# Mutating an antibody against the sulfur carrier protein ThiS

The target is the sulfur carrier protein ThiS from Victivallales.

Target sequence: MEILWNGVPREISGGITVAEFLAACGMKPEAVVVELNDEITGAEELCRRLNAGDRLNAFRIVAGG

Starting antibody Fv, with each chain numbered sequentially: VH: QVQLVQSGAEVKKPGSSVKVSCKASGGTDPIVIISWVRQAPGQGLEWMGWIIASLGSANYAQKFQGRVIITADESSNTAYMELNSLKSEDTAVYYCAKAGFDEDDLYKGELMLYLAIWGQGTMVTVSS VL: DIVLTQTPLSLPVSLGDQASISCRSSQSLLGSNGETSLHWYLQKPGQSPKLLIYKVSNRASGVPDRFSGSGSGTDFTLKISRVEAEDLGVYFCSQLSEDLHFTFGAGTKLELK

Computed backbone of the complex, before any changes:
Amino acid sequence: MEILWNGVPREISGGITVAEFLAACGMKPEAVVVELNDEITGAEELCRRLNAGDRLNAFRIVAGG
Amino acid sequence: QVQLVQSGAEVKKPGSSVKVSCKASGGTDPIVIISWVRQAPGQGLEWMGWIIASLGSANYAQKFQGRVIITADESSNTAYMELNSLKSEDTAVYYCAKAGFDEDDLYKGELMLYLAIWGQGTMVTVSS
Amino acid sequence: DIVLTQTPLSLPVSLGDQASISCRSSQSLLGSNGETSLHWYLQKPGQSPKLLIYKVSNRASGVPDRFSGSGSGTDFTLKISRVEAEDLGVYFCSQLSEDLHFTFGAGTKLELK
Repeated sequence: MEILWNGVPREISGGITVAEFLAACGMKPEAVVVELNDEITGAEELCRRLNAGDRLNAFRIVAGG
Repeated sequence: QVQLVQSGAEVKKPGSSVKVSCKASGGTDPIVIISWVRQAPGQGLEWMGWIIASLGSANYAQKFQGRVIITADESSNTAYMELNSLKSEDTAVYYCAKAGFDEDDLYKGELMLYLAIWGQGTMVTVSS
Repeated sequence: DIVLTQTPLSLPVSLGDQASISCRSSQSLLGSNGETSLHWYLQKPGQSPKLLIYKVSNRASGVPDRFSGSGSGTDFTLKISRVEAEDLGVYFCSQLSEDLHFTFGAGTKLELK
């Protein structure tokens, strides 16, 4: 299935959750703020399965050095 | 305009725990990140940890790992900091601070944080 | 770990003086996004710290233009062009490390001679 990941089409396995996808991308949950379909996600939303056509963005907390 | 109001001063015995609250009011930001910073009498600022309120995701300074628990209750717009196994060295003013970020960075997908808004502080005294 | 070294630790001044406070980091604070995570806070006597300058040179809301921040890489400076009584207190620089931990300099106390 296909989702929009930070505005770019990405092929993913069916049944994968938001949390599993972010982990596969090497993202630390304490280091990102996540937006799913134009809504900032809460902790319970991270266990939700991704659907085809979902729009997923991550805002990374960045360090200066 | 966001305000952070903290719970009142506490006097504790060594070996006990303290839980300080930090209530946010007046803000509507979708991204709420709360840090906790302490200051011993006559000393500098020491960062303890932070939480992304919507995710319940906390990050702790190594010095406090295992002794501090930071939580958030979105329904009451309140963050909490609990410090366990208190010692006299933990006598300090404890501040909560809400992170700010430059809106120009947001559409770049990046958040560079600074401590924009601070609570009034909570004095915790640990003595026999 | 990134260490921030502030100098001087105490800065006695007369009102109307120019003041300059240094913050040096143990490694570059330039981020991958081209931004620099160096911030300044002022703690007036008996008060909470308040944000003064963010990202090296940006004044927070309500901060007078007599405050200016500058620097790059590892060397940063806060300047006050004409010190007023309300500027007295302790100035802290801070940064966000790669581990996403805030760290602070030890502080510079701006005080009357």

All structures and changes in binding described here come from computation, and none was measured.

## Step 1: Heavy-chain Gly109→Tyr

Heavy-chain Gly109→Tyr, in CDR-H3, was predicted to stabilize the complex greatly. The starting antibody could not be placed on the target with confidence. With tyrosine it could: the side chain lay against target Asn6, Asn57 and Phe59, while the backbone hydrogen-bonded to that of target Arg60.

Glycine offers no side chain and leaves a loop flexible, so the ring probably gave CDR-H3 an anchor on this partly polar, partly aromatic patch. This variant became the best design so far.

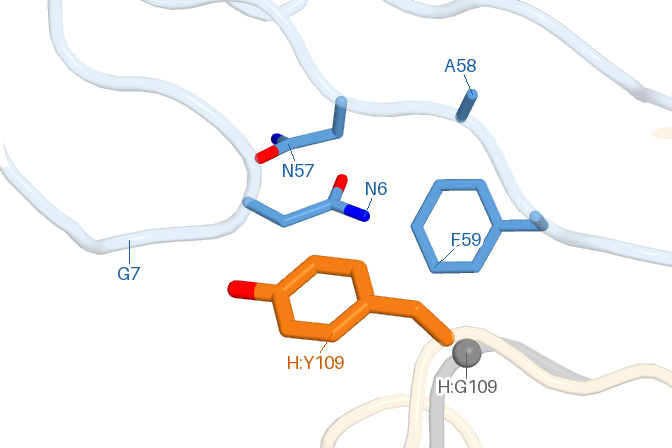
Heavy-chain Gly109→Tyr beside target Asn6, Gly7, Asn57, Ala58 and Phe59, with the old side chain in gray, the new one in orange and target residues in blue. In every panel, a dashed line is a polar contact in that particular model; the description keeps to bonds found in a majority of the models.

## Step 2: Light-chain Leu100→Val

Predicted affinity was essentially unchanged by light-chain Leu100→Val in CDR-L3. Leucine had rested on target Ala31 and Ile61, whereas the shorter valine reached only Ile61. Heavy-chain Leu111 also lost touch with target Val33. Keeping a hydrophobic group against Ile61 may have been enough, but with nothing gained, leucine stayed.

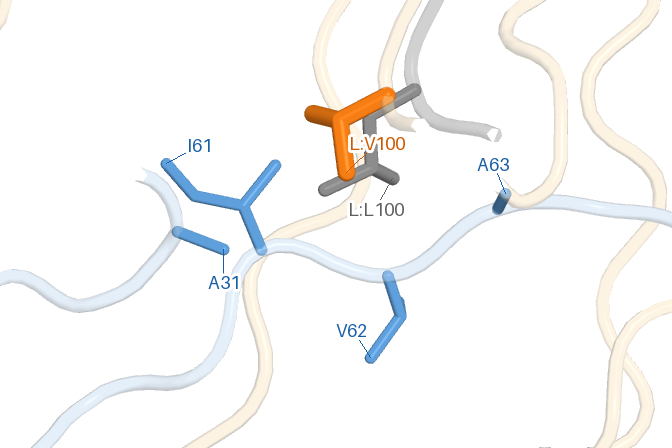
Light-chain Leu100→Val with target Ala31, Ile61, Val62 and Ala63.

## Step 3: Heavy-chain Glu110→Leu

The calculation strongly disfavored heavy-chain Glu110→Leu in CDR-H3. Glutamate had packed against target Val62, and with leucine the antibody no longer settled into a reliable position.

That contact does not explain the result, since leucine ought to suit a valine neighbor. The negative charge may have complemented nearby target Arg60 or helped shape the loop, although no salt bridge to the target was seen. Glutamate was kept.

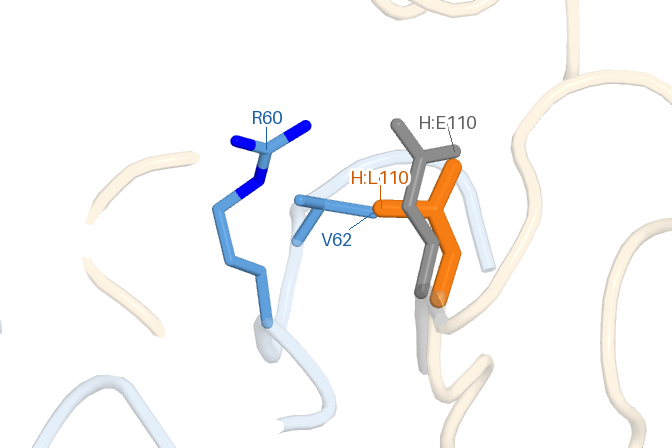
Heavy-chain Glu110→Leu near target Arg60 and Val62.

## Step 4: Heavy-chain Leu113→Ser

With heavy-chain Leu113→Ser, also in CDR-H3, predicted affinity was much lower. Leucine had made a hydrophobic contact with target Ile61, and the serine variant had no dependable binding geometry. A small, polar side chain presumably could not cover that greasy surface, so leucine remained.

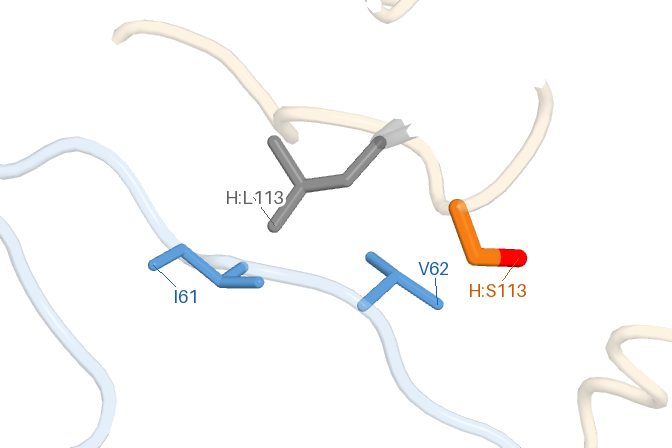
Heavy-chain Leu113→Ser next to target Ile61 and Val62.

## Step 5: Heavy-chain Leu111→Pro

Heavy-chain Leu111→Pro was predicted to destabilize the complex severely. This CDR-H3 leucine had nestled among target Val33, Phe59 and Ile61, and its backbone had hydrogen-bonded to the backbone of target Arg60 and Val62. With proline, the placement of the antibody became uncertain.

Proline lacks the amide hydrogen needed for such strand-like pairing, restricts the backbone and has less reach than leucine. Any of these could have contributed, and the mutation was dropped.

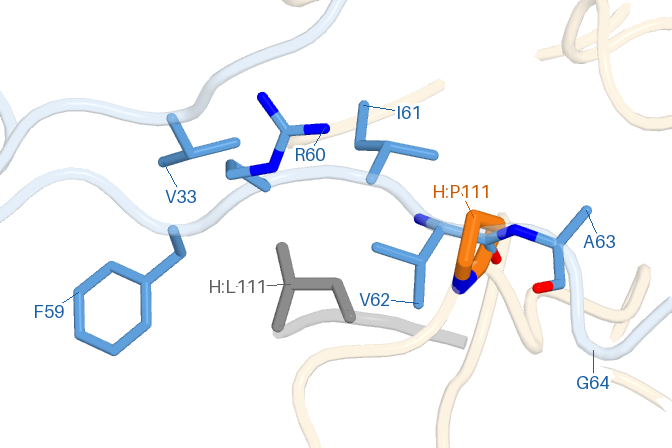
Heavy-chain Leu111→Pro, laid onto the earlier design's pose, with target Val33 and Phe59 through Gly64.

## Step 6: Light-chain Glu35→Lys

Predicted affinity was higher after light-chain Glu35→Lys in CDR-L1. Both the old and the new side chain only grazed target Gly64. Elsewhere, heavy-chain Ser57 gained a contact with target Pro29.

The local contacts offer little explanation. The target carries more acidic than basic residues, so replacing a negative charge with a positive one may have improved longer-range electrostatics. Lys35 joined heavy-chain Tyr109 in the best design so far.

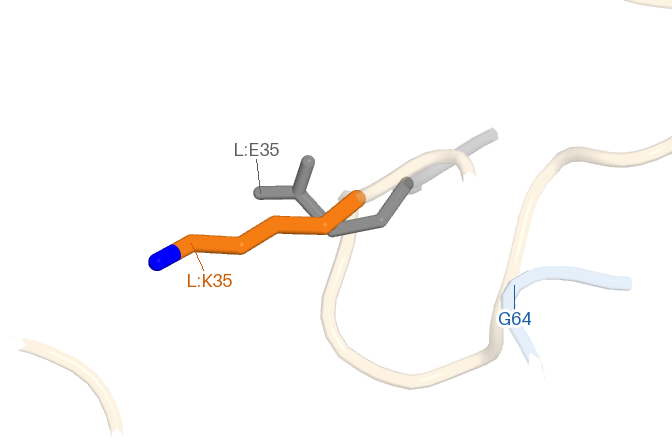
Light-chain Glu35→Lys near target Gly64.

## Step 7: Heavy-chain Tyr109→Asn

Heavy-chain Tyr109→Asn was heavily disfavored by the calculation. In the best design so far, tyrosine hydrogen-bonded to the backbone of target Asn6 and Gly7, besides packing against Asn6, Asn57 and Phe59.

Asparagine formed hydrogen bonds to target Asn6 and the backbone of Ala58, still touched Phe59 and kept the backbone pairing with Arg60, but it lost Gly7 and Asn57. New polar contacts apparently could not replace the ring's reach and broad surface. Tyrosine stayed.

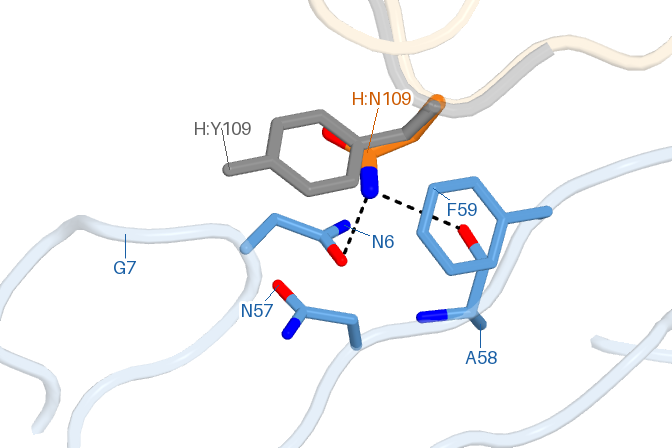
Heavy-chain Tyr109→Asn with target Asn6, Gly7, Asn57, Ala58 and Phe59.

## Step 8: Light-chain Ser97→Leu

Light-chain Ser97→Leu, in CDR-L3, lowered predicted affinity. Like serine, leucine only brushed target Ala63, although neighboring light-chain Leu96 now packed against that residue.

Meanwhile, heavy-chain Tyr109 lost its hydrogen bond to the target Asn6 backbone, and heavy-chain Leu111 came away from target Val33 and Ile61. The extra bulk may have shifted the fit at the expense of CDR-H3. Serine was retained.

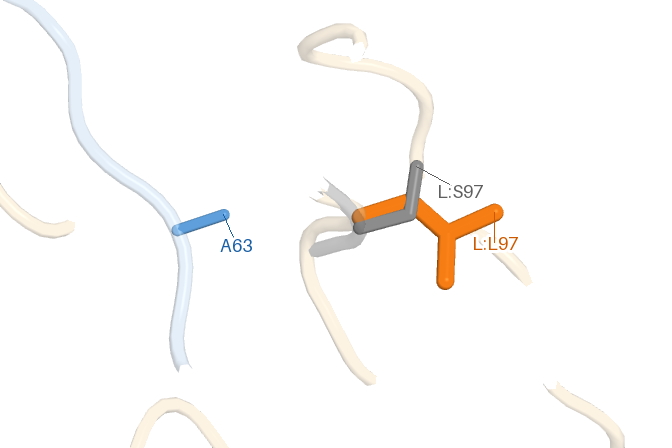
Light-chain Ser97→Leu beside target Ala63.

## Step 9: Heavy-chain Ser54→Tyr

A large destabilization of the complex was predicted for heavy-chain Ser54→Tyr in CDR-H2. Serine had skimmed the target stretch from Ile40 to Ala43, while tyrosine pressed against target Val33, Ile40 and Thr41.

However, heavy-chain Ile52 lost target Ala31 and Ile61, and heavy-chain Ser57 lost its hydrogen bond to the target Pro29 backbone. The ring seems to have acted as a wedge, making its own contacts while displacing its neighbors. It was not carried forward.

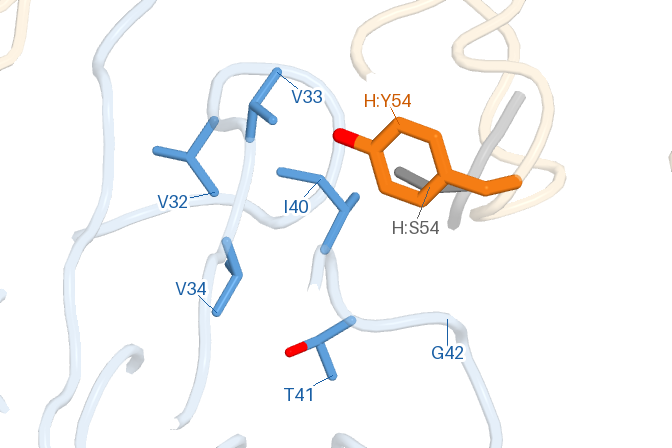
Heavy-chain Ser54→Tyr with target Val32 through Val34 and Ile40 through Gly42.

## Step 10: Heavy-chain Tyr109→Arg

Predicted affinity fell sharply with heavy-chain Tyr109→Arg. Arginine covered the same target residues, Asn6, Asn57 and Phe59, and preserved the backbone pairing with target Arg60. It hydrogen-bonded to both asparagines, in place of tyrosine's bonds to the Asn6 and Gly7 backbone.

In CDR-H2, heavy-chain Ile52 parted from target Ala31, and heavy-chain Leu55 and Ser57 stopped packing against target Pro29. Length and hydrogen bonding were evidently not enough, which suggests that the rigid ring helped orient the whole antibody. Tyrosine was kept.

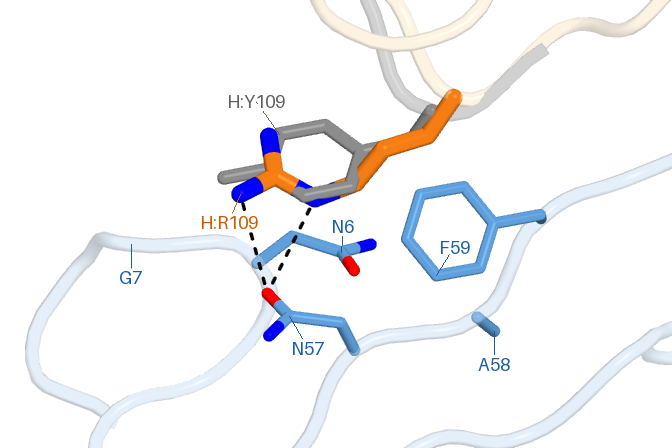
Heavy-chain Tyr109→Arg among target Asn6, Gly7, Asn57, Ala58 and Phe59.

## Step 11: Heavy-chain Leu113→Lys

The calculation strongly disfavored heavy-chain Leu113→Lys. Where leucine had leaned on target Ile61, lysine left the complex without a well-defined arrangement. Lysine has the length that serine lacked, but its charged tip is costly to bury. Together, the two variants suggest a need for nonpolar bulk, and leucine stayed.

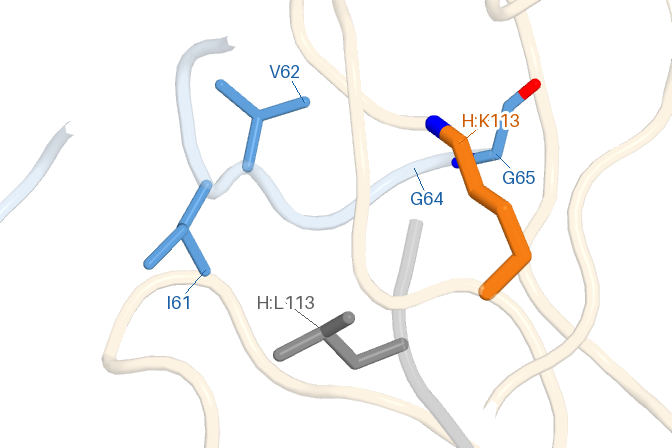
Heavy-chain Leu113→Lys with target Ile61, Val62, Gly64 and Gly65.

## Step 12: Heavy-chain Ile33→Lys

Heavy-chain Ile33→Lys, in CDR-H1, gave a far lower predicted affinity. Isoleucine had made only glancing contact with target Val33 and Ile61, yet the lysine variant could not be positioned confidently.

Such light contacts hardly account for so large an effect. Lysine may have brought a charge into a hydrophobic part of the interface, or isoleucine may have supported the surrounding antibody loops. The mutation was set aside.

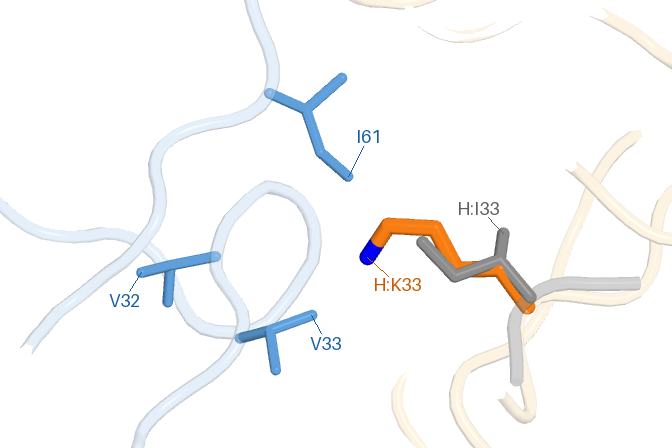
Heavy-chain Ile33→Lys, laid onto the earlier design's pose, near target Val32, Val33 and Ile61.

## Step 13: Heavy-chain Ile31→Lys

Heavy-chain Ile31→Lys, in the same loop, was neither favored nor disfavored by the calculation. Lysine kept isoleucine's contact with target Val33 and added target Phe59, while heavy-chain Pro30 picked up target Ile40. Against that, heavy-chain Ile52 lost target Ala31 and Ile61, and heavy-chain Tyr109 lost its bond to the target Asn6 backbone.

Gains and losses appear to have balanced. Perhaps lysine could pack with its hydrocarbon stem here while leaving its charge in water. The best design so far kept isoleucine.

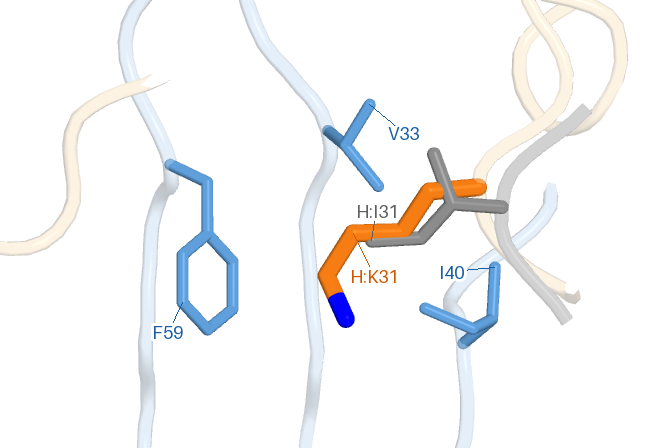
Heavy-chain Ile31→Lys with target Val33, Ile40 and Phe59.

## Step 14: Heavy-chain Tyr109→Gly

Heavy-chain Tyr109→Gly, a return to the starting residue, was predicted to destabilize the complex greatly. The backbone hydrogen bond to target Arg60 survived, but the contacts with target Asn6, Gly7, Asn57 and Phe59 vanished. Heavy-chain Ile52 also lost target Glu30, and heavy-chain Leu55 and Ser57 no longer packed against target Pro29.

Even with light-chain Lys35 present, backbone pairing seemed unable to compensate for the missing ring. Tyrosine remained.

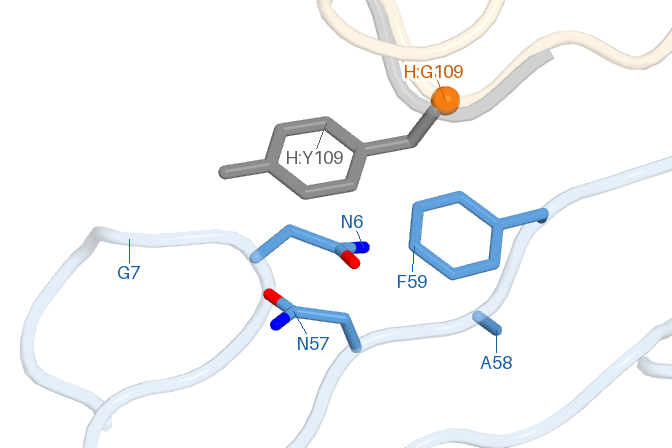
Heavy-chain Tyr109→Gly beside target Asn6, Gly7, Asn57, Ala58 and Phe59.

## Step 15: Light-chain Ser37→Gln

Predicted affinity was lower with light-chain Ser37→Gln in CDR-L1. Serine had scarcely reached target Gly64. Glutamine hydrogen-bonded to the backbone of target Val62 and Gly64, paired its own backbone with Gly64, and packed against Gly64 and Gly65.

At the same time, light-chain Gly31 lost its backbone hydrogen bond to target Gly64. The target's tail may have been drawn into a less favorable arrangement, though the contacts alone do not show why. Serine was kept.

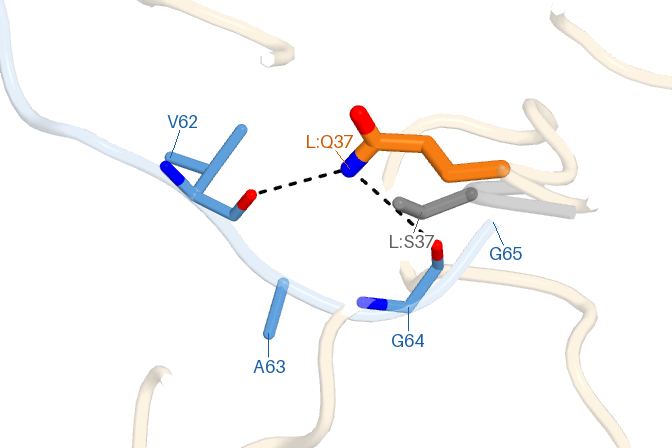
Light-chain Ser37→Gln along target Val62 through Gly65.

## Step 16: Light-chain Leu30→Ile

Light-chain Leu30→Ile, also in CDR-L1, left predicted affinity about where it was. Leucine had lightly touched target Gly64 and Gly65, and isoleucine made no lasting contact with the target. Heavy-chain Met112 gained target Gly65, while light-chain Gly31 lost its backbone bond to target Gly64.

Losing that bond was therefore not always costly, so it is unlikely to be the whole explanation for step 15. Leucine stayed.

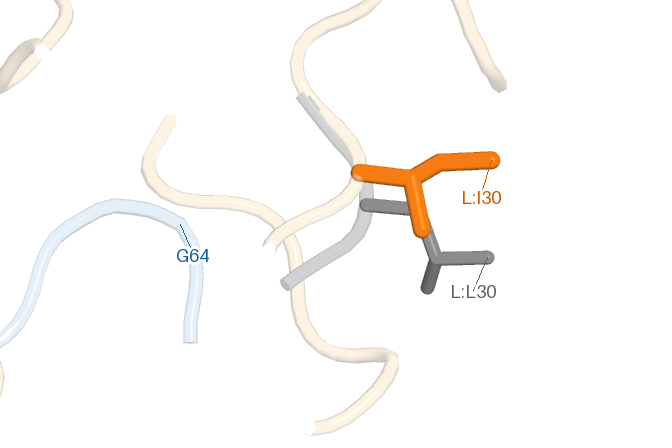
Light-chain Leu30→Ile near target Gly64.

## What the predictions favor against ThiS

The best design overall carried heavy-chain Gly109→Tyr and light-chain Glu35→Lys. Its predicted affinity was far higher than that of the starting antibody, and its interface was modelled with confidence.

Final sequence: VH: QVQLVQSGAEVKKPGSSVKVSCKASGGTDPIVIISWVRQAPGQGLEWMGWIIASLGSANYAQKFQGRVIITADESSNTAYMELNSLKSEDTAVYYCAKAGFDEDDLYKYELMLYLAIWGQGTMVTVSS VL: DIVLTQTPLSLPVSLGDQASISCRSSQSLLGSNGKTSLHWYLQKPGQSPKLLIYKVSNRASGVPDRFSGSGSGTDFTLKISRVEAEDLGVYFCSQLSEDLHFTFGAGTKLELK

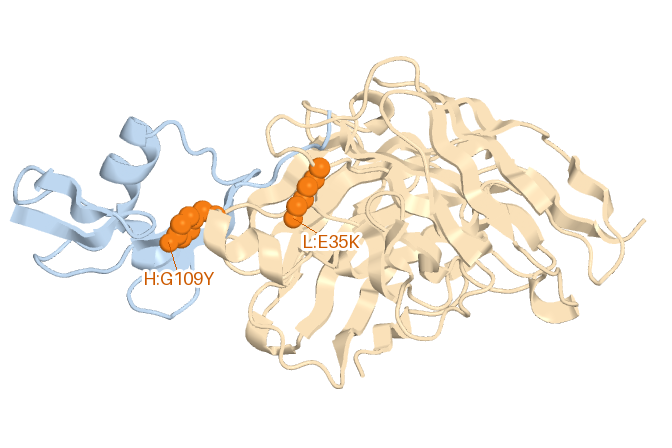
The whole final complex, with the target in pale blue, the antibody in pale orange and the side chains that differ from the start as orange spheres.

The predictions favored a CDR-H3 that paired its backbone with target Arg60 and Val62 and covered the hydrophobic surface alongside. Heavy-chain position 109 did best with tyrosine, spanning target Asn6, Gly7, Asn57 and Phe59. Heavy-chain positions 111 and 113 favored leucine, the first against target Val33, Phe59 and Ile61 and the second against Ile61. Glutamate at heavy-chain 110 and isoleucine at heavy-chain 33 mattered more than their contacts suggested.

Around this core, heavy-chain Trp50, Ile52, Leu55 and Ser57 met the target's Pro29 to Ala31 loop, while light-chain Leu29, Gly31 and Glu98 held its C-terminal tail. These positions were not mutated, so their preferences remain unknown. Near the tail, lysine was favored over glutamate at light-chain 35. Valine at light-chain 100, isoleucine at light-chain 30 and lysine at heavy-chain 31 were tolerated without benefit.

The calculation argued against proline in the paired stretch of CDR-H3, polar or charged replacements for heavy-chain Leu113, and lysine at heavy-chain 33. It also preferred the small serines at heavy-chain 54 and light-chain 37 and 97, where larger residues brought new contacts but disturbed existing ones.